The starting design is a 64-residue minibinder that lays its first three helices against a SipL SPOCS domain-containing protein from Bacillota.

Target sequence: MVSTLKGLIEYEGTAQQLPKFSDPLAALKELNVEEIVDIPPTKPDIELILKVKSELVILSTKVIKTPIGKSLENQTLTGWKLIVEGELRQVVLYVADERCQSIHGAHFNVPFSTFIVLPPDFDETQCLTVEGYIEDIYAEQIGTRKIFKNITLLLVAQIS

Starting binder: QDYSENFGISLKALIEQWRKYKKMGDKKKVRIIIRVIKRFMGGDYPELDDEAFDEFLEEYLKNQ

Predicted complex (target, then binder):
Amino acid sequence: MVSTLKGLIEYEGTAQQLPKFSDPLAALKELNVEEIVDIPPTKPDIELILKVKSELVILSTKVIKTPIGKSLENQTLTGWKLIVEGELRQVVLYVADERCQSIHGAHFNVPFSTFIVLPPDFDETQCLTVEGYIEDIYAEQIGTRKIFKNITLLLVAQIS
Amino acid sequence: QDYSENFGISLKALIEQWRKYKKMGDKKKVRIIIRVIKRFMGGDYPELDDEAFDEFLEEYLKNQ
């Protein structure tokens, strides 16, 4: 993992390189995980956010069969979906609004569930592996105890 | 504190944050960042007056 300063906050956890998309057996999904979080009640108010770290963890996958058709966004629904469940494990390091201006870490565990449409020729005997990539991390203090966050993810299902 | 040094702030990033807040004219944030940098550097630096350390840091960076 490499950290990068963007604007006024240091971010750690974005992928250095995304996979090439020329693989004919890869199925892809991009999504945003967006939240407004509050600093836990046992911790002091935010004076200044210094760093945000996010780690993507894939917890489970499951192949399901669903109706065939097209989505409202004109995506072909092949009848095969890979359900992906995961978490974003995050730490926000900040200077506290208190006399000593101590540095605190607030931890957030943000679950997500999504699906990847698999090709129409998918065979249940094929092996699936899923890799996840954080494309971008954005955070903004929007209150004395409130942080807006948006994490852009790329999930890649490799079929072999 | 409930973090480890593995979640530590990079000095390079702190200096860049300091430069950005100075360019914005945000004196409150500059003072906060200065205090963080002083703690990061340790030694006698935390005991320096904030304005004195700011001038020291300006001088130090001129010599890069």

Helix 1 lies near target K51, V91 and L93, helix 2 covers target L5, L8 and E10, and helix 3 reaches target E47, L48 and Q101. All structures and binding effects here are computed, not measured, and may be mistaken. Mutations are always in the binder, and each mutant is compared with the template, the best design so far.

## Positions 16 and 33

Problem: E16 rests on target L5, and I33 on target L48. Could E to V at position 16 and I to W at position 33 cost the binder some of its grip?

Solution: Yes, the predicted grip loosens, and no reliable pose emerges. The bulky W may crowd target L48, but either mutation could be responsible.

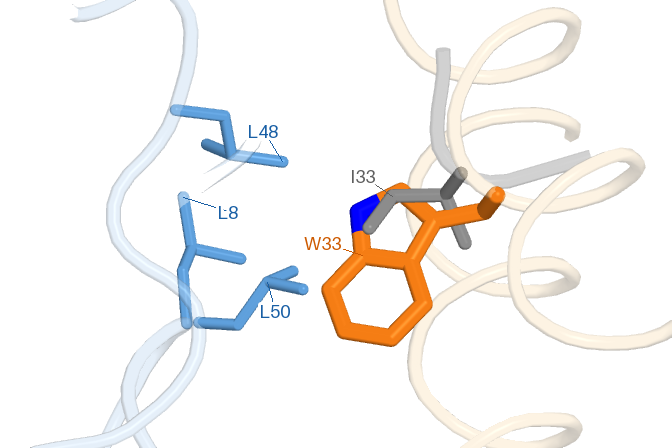
I to W at position 33 near target L8, L48 and L50, with the old side chain gray, the new one orange and target residues blue. Dashes in these pictures mark polar contacts in a single prediction; the text counts only contacts that most of the models share.

## Positions 16 and 36

Problem: E16 touches target L5, and V36 touches target I103. How do E to D at position 16 and V to A at position 36 look for binding?

Solution: Poor; predicted binding deteriorates, and the binder's placement is uncertain. Both side chains shorten and may no longer reach their partners.

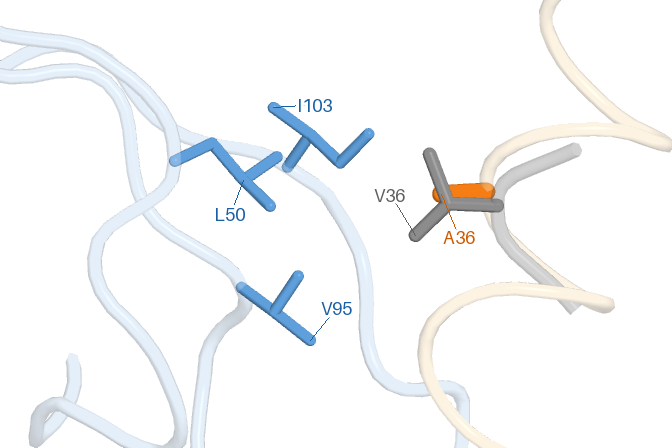
V to A at position 36, with target L50, V95 and I103.

## Positions 5 and 17

Problem: I'm considering ordering E to L at position 5 with Q to M at position 17. E5 has no steady contact; Q17 touches target L5 and hydrogen-bonds to the backbone of target L8 and L50. Does this mutant bind better or worse?

Solution: Better; predicted binding improves, and this becomes the template. M17 lies against target L5, L8, I9 and L50, binder L5 grazes target I103, and binder F7 gains a backbone hydrogen bond to target K51. Flexible, nonpolar M plausibly suits that hydrophobic patch better than an amide.

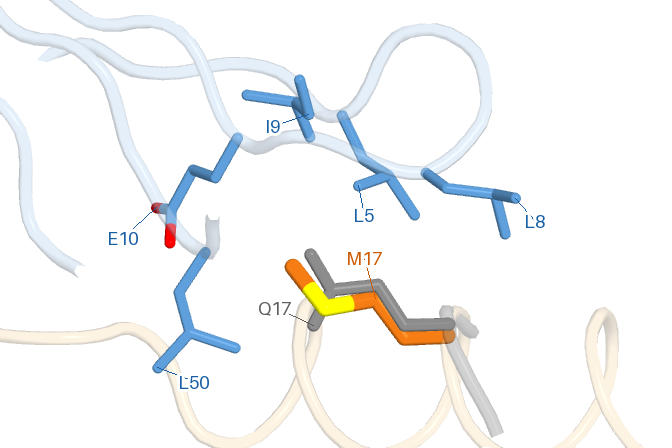
Q to M at position 17, with target L5, L8, I9, E10 and L50.

## Positions 6 and 13

Problem: N6 has no steady contact, and A13 rests on target E10. Could N to L at position 6 and A to S at position 13 weaken the grip?

Solution: No, the modelled grip tightens, and both mutations carry forward. L6 meets target I103, and S13 hydrogen-bonds to target E10. Binder L5 gains target L93 and G105, while binder F7 loses its backbone bond and Y21 leaves target L48. Both new side chains match their partners' chemistry, so either may help.

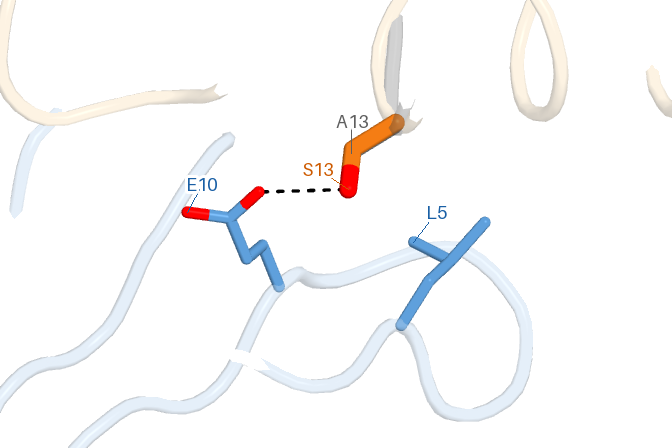
A to S at position 13, with target L5 and E10.

## Positions 2 and 7

Problem: In this template, D2 only brushes target I103, and F7 has no lasting contact. How do D to E at position 2 and F to R at position 7 look?

Solution: Promising: predicted binding improves, giving a new template. E2 lies against target S102 and I103 and hydrogen-bonds to the latter's backbone, probably thanks to its extra length. R7 finds no steady partner. Binder L5 gains target I103 and H104, while binder V36 loses target L50.

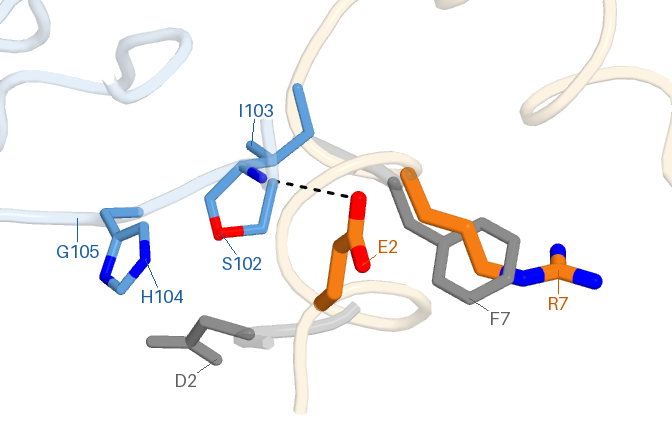
D to E at position 2 and F to R at position 7, with target S102, I103, H104 and G105.

## Positions 2 and 28

Problem: E2 holds target S102 and I103, and K28 forms a salt bridge with target E47. If I order E to D at position 2 with K to F at position 28, do I get better or worse binding?

Solution: Worse; predicted binding drops. D2 merely grazes target I103, and F28 touches target E47 without pairing its charge. Either loss could explain the result.

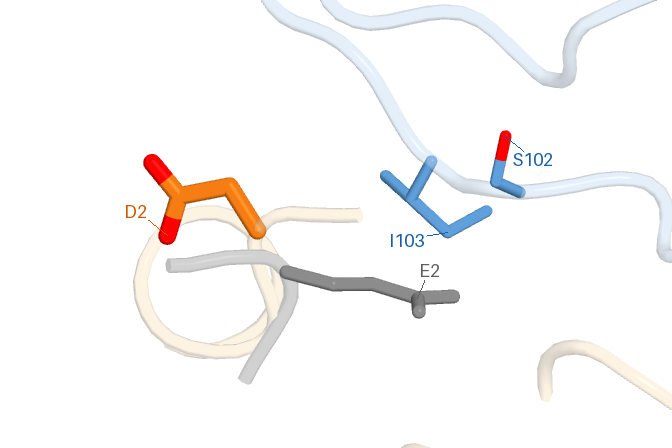
E to D at position 2, with target S102 and I103.

## Positions 13 and 14

Problem: S13 touches target L5 and hydrogen-bonds to target E10; L14 brushes target L50. Could S to T at position 13 and L to V at position 14 cost some grip?

Solution: Yes, the predicted grip loosens greatly. T13 keeps the old contacts, V14 has no steady partner, and binder I32 gains target L48. Binder S10 loses its backbone hydrogen bond to target E10. Perhaps the two β-branched residues disturb helix 2 and the preceding loop.

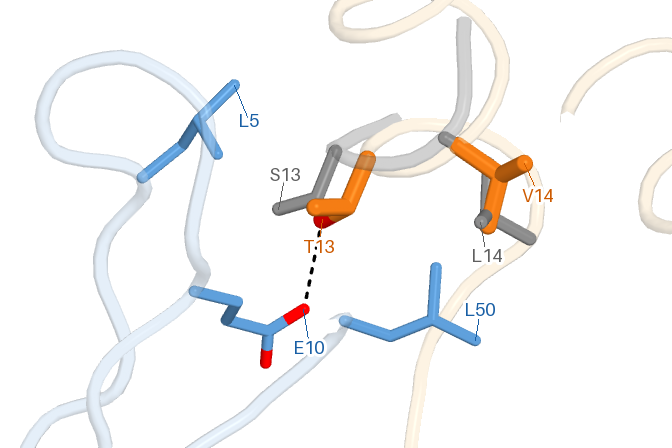
S to T at position 13 and L to V at position 14, with target L5, E10 and L50.

## Positions 8, 10 and 20

Problem: G8 and S10 make backbone hydrogen bonds to target K51 and E10, respectively. K20 bonds to the backbone of target G7 and touches target L8. How do G to M at position 8, S to Y at position 10 and K to L at position 20 look?

Solution: Very poor; predicted binding deteriorates sharply, with no dependable pose. Y10 may crowd the loop, and L20 has no side-chain hydrogen-bond donor, but this mutant cannot separate the causes.

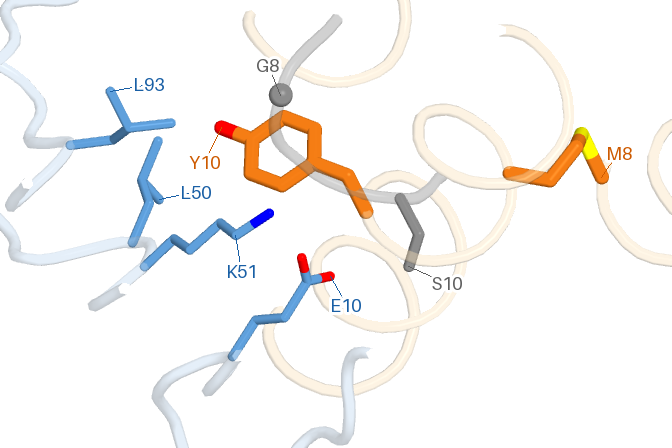
S to Y at position 10 and G to M at position 8, laid onto the template's pose, with target E10, L50, K51 and L93.

## Positions 16 and 17

Problem: I'm weighing E to Y at position 16 with M to R at position 17. E16 touches target L5, and M17 touches target L5, I9 and L50. Is binding better or worse?

Solution: Far worse; predicted binding falls steeply. Y16 touches target L5 and L8, while R17 touches target L8 and L50 and hydrogen-bonds to the backbone of target I49. Binder K20 loses its bond to target G7, and binder I33 leaves target L48. Placing a charge in the hydrophobic patch is a likely cost.

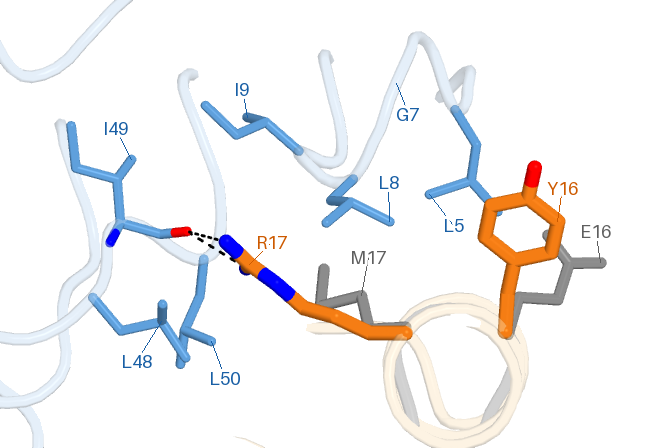
M to R at position 17 and E to Y at position 16, with target L5, L8, I9, I49 and L50.

## Positions 9 and 13

Problem: Binder I9 sits against target L50 and K51, and S13 contacts target L5 and E10. Could I to N at position 9 and S to K at position 13 loosen the grip?

Solution: Yes, the modelled grip weakens severely, and no trustworthy pose remains. N9 gives up hydrophobic surface, and K13 may be too long for its site despite complementing target E10 in charge.

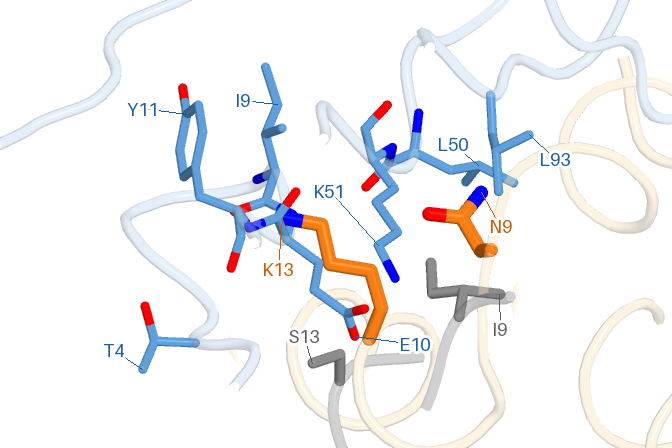
I to N at position 9 and S to K at position 13, laid onto the template's pose, with target E10, L50, K51 and L93.

## Positions 4, 8 and 33

Problem: S4 has no steady contact, G8 makes a backbone hydrogen bond to target K51, and I33 touches target L48. How do S to A at position 4, G to M at position 8 and I to L at position 33 look?

Solution: Promising: predicted binding improves, and all three enter the template. M8 keeps the backbone bond and reaches target V91 and L93. A4 stays free, L33 only grazes target L48, and binder R35 gains target C100 and a hydrogen bond to the backbone of target R99. M8 plausibly covers nonpolar surface that G left open, suggesting that its earlier companions, Y10 or L20, caused that mutant's drop.

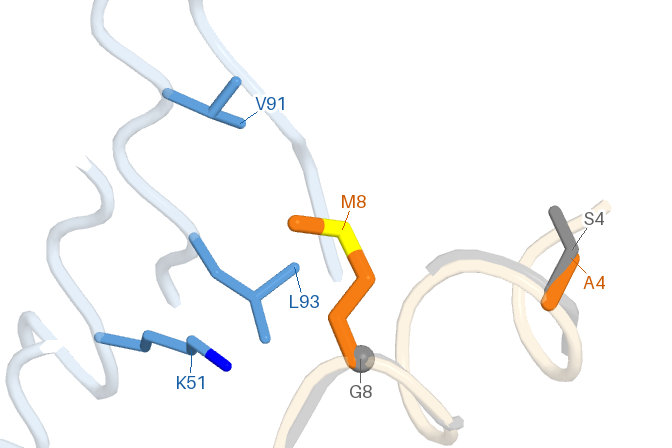
G to M at position 8 and S to A at position 4, with target K51, V91 and L93.

## Positions 10 and 28

Problem: S10 hydrogen-bonds to target E10 through backbone and side chain, and K28 pairs with target E47. Should I expect better or worse binding if I order S to Y at position 10 with K to R at position 28?

Solution: Far worse; predicted binding plunges, and the pose is unresolved. R retains the positive charge, so the large ring of Y10 is the likelier cause.

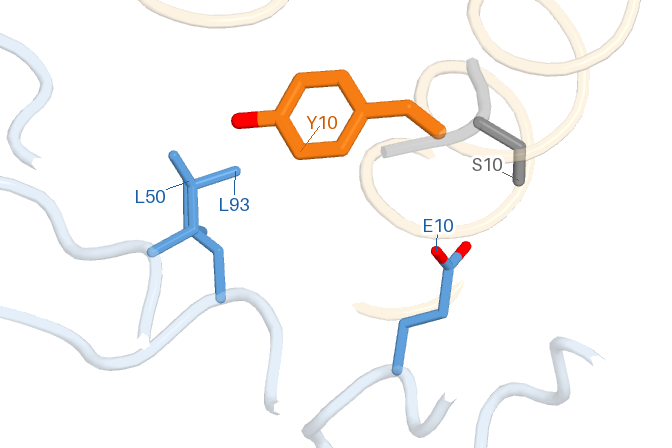
S to Y at position 10, laid onto the template's pose, with target E10, L50 and L93.

## Positions 10 and 51

Problem: S10 bonds to target E10, while binder E51 in helix 4 has no steady contact. Could S to Y at position 10 and E to D at position 51 cost some grip?

Solution: Yes, much of the predicted grip goes, and the binder has no clear placement. Position 51 lies away from the target, which again points to Y10.

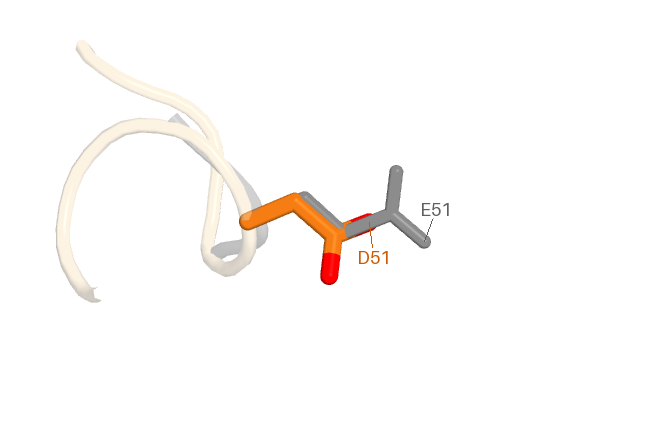
E to D at position 51, laid onto the template's pose, with no target residue close enough to draw.

## Positions 29 and 49

Problem: K29 rests on target L48, and D49, in a loop, has no lasting contact. How do K to H at position 29 and D to S at position 49 look?

Solution: Unremarkable, with predicted binding about unchanged, so the template stays. H29 still touches target L48, apparently an adequate substitute, and S49 remains free. Binder Y21 loses target L48, and binder R35 loses target R99 and C100, at little evident cost.

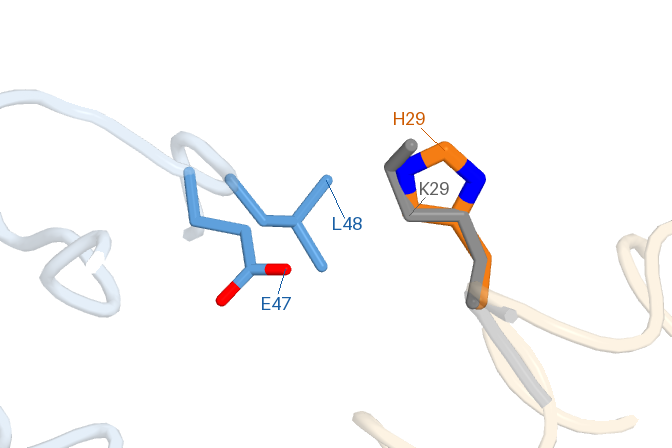
K to H at position 29, with target E47 and L48.

## Positions 28, 29 and 62

Problem: K28 pairs with target E47, K29 touches target L48, and K62 has no steady partner. I might order K to R at positions 28 and 62 with K to H at position 29. Better or worse?

Solution: Neither; predicted binding is about the same, and the template stands. R28 keeps the salt bridge, H29 keeps target L48, and R62 stays free, though binder R35 loses its bond to target R99. Either positive side chain seems to serve at position 28.

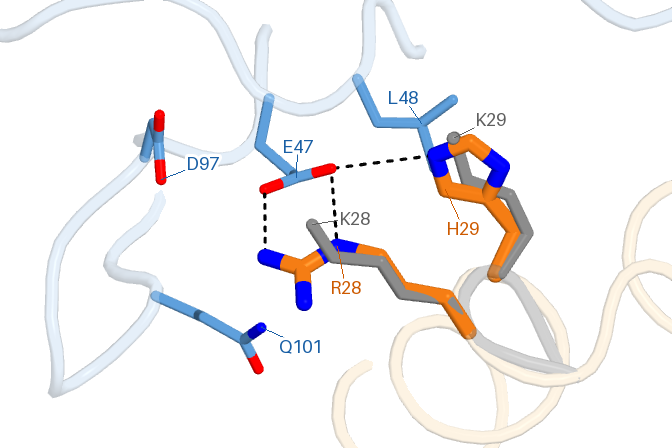
K to H at position 29 and K to R at position 28, with target E47, L48, D97 and Q101.

## Positions 14 and 28

Problem: L14 brushes target L50, and K28 forms its salt bridge with target E47. Could L to M at position 14 and K to M at position 28 weaken the grip?

Solution: Yes, the computed grip loosens drastically, leaving no convincing pose. Neutral M28 cannot form the salt bridge. Position 14 may matter too, since both of its replacements accompany large drops, though its slight target contact does not explain why.

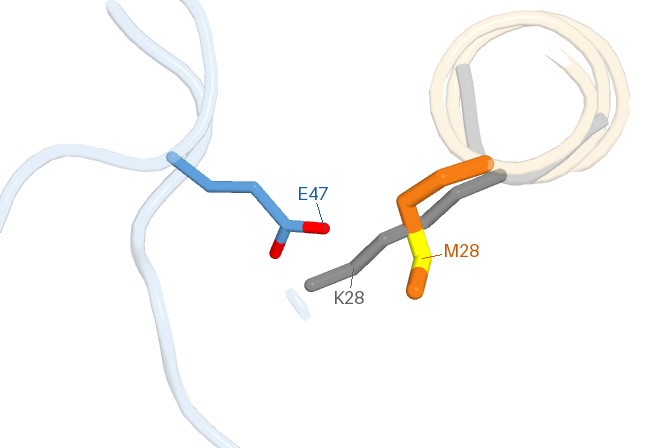
K to M at position 28, with target E47.

## Positions 10, 28 and 62

Problem: S10 bonds to target E10, K28 pairs with target E47, and K62 is free. How do S to Y at position 10 and K to R at positions 28 and 62 look?

Solution: Very poor; predicted binding collapses, without a reliable pose. Both R mutations were tolerated alongside H29, whereas every Y10 mutant loses its pose. The loop probably needs a small residue here.

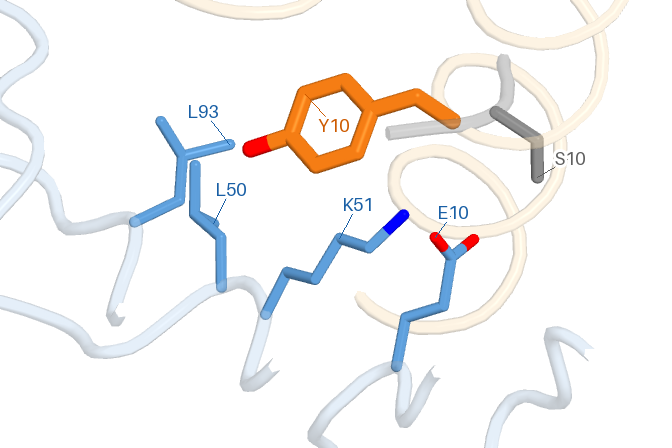
S to Y at position 10, laid onto the template's pose, with target E10, L50, K51 and L93.

## What the target wants

The best design is the template formed by the mutations at positions 4, 8 and 33. It carries E2, A4, L5, L6, R7, M8, S13, M17 and L33, and is predicted to bind far better than the start, with a confidently modelled interface.

Final binder: QEYALLRMISLKSLIEMWRKYKKMGDKKKVRILIRVIKRFMGGDYPELDDEAFDEFLEEYLKNQ

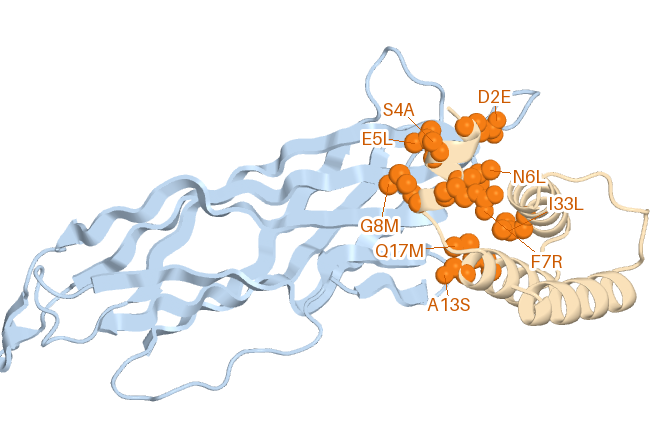
The final complex, with the target pale blue, the binder pale orange and side chains that differ from the start as orange spheres.

Because mutations came in groups, individual preferences are inferences. The predictions favor nonpolar side chains on two target patches: binder L5, L6 and M8 across target V91, L93 and I103, and binder M17 among target L5, L8, I9 and L50. Binder I9 sits between them, on target L50 and L93.

Around these patches, the predictions favor small hydroxyl residues at binder positions 10 and 13 facing target E10, K or R at position 28 for target E47, and the longer E at position 2 to reach the backbone of target I103. Binder K20, R35 and R39 add hydrogen bonds to the target backbone.

They argue most strongly against Y at binder position 10. They also disfavor N at 9, T or K at 13, R at 17, a neutral residue at 28 and W at 33, and give no support for replacing binder L14 or E16.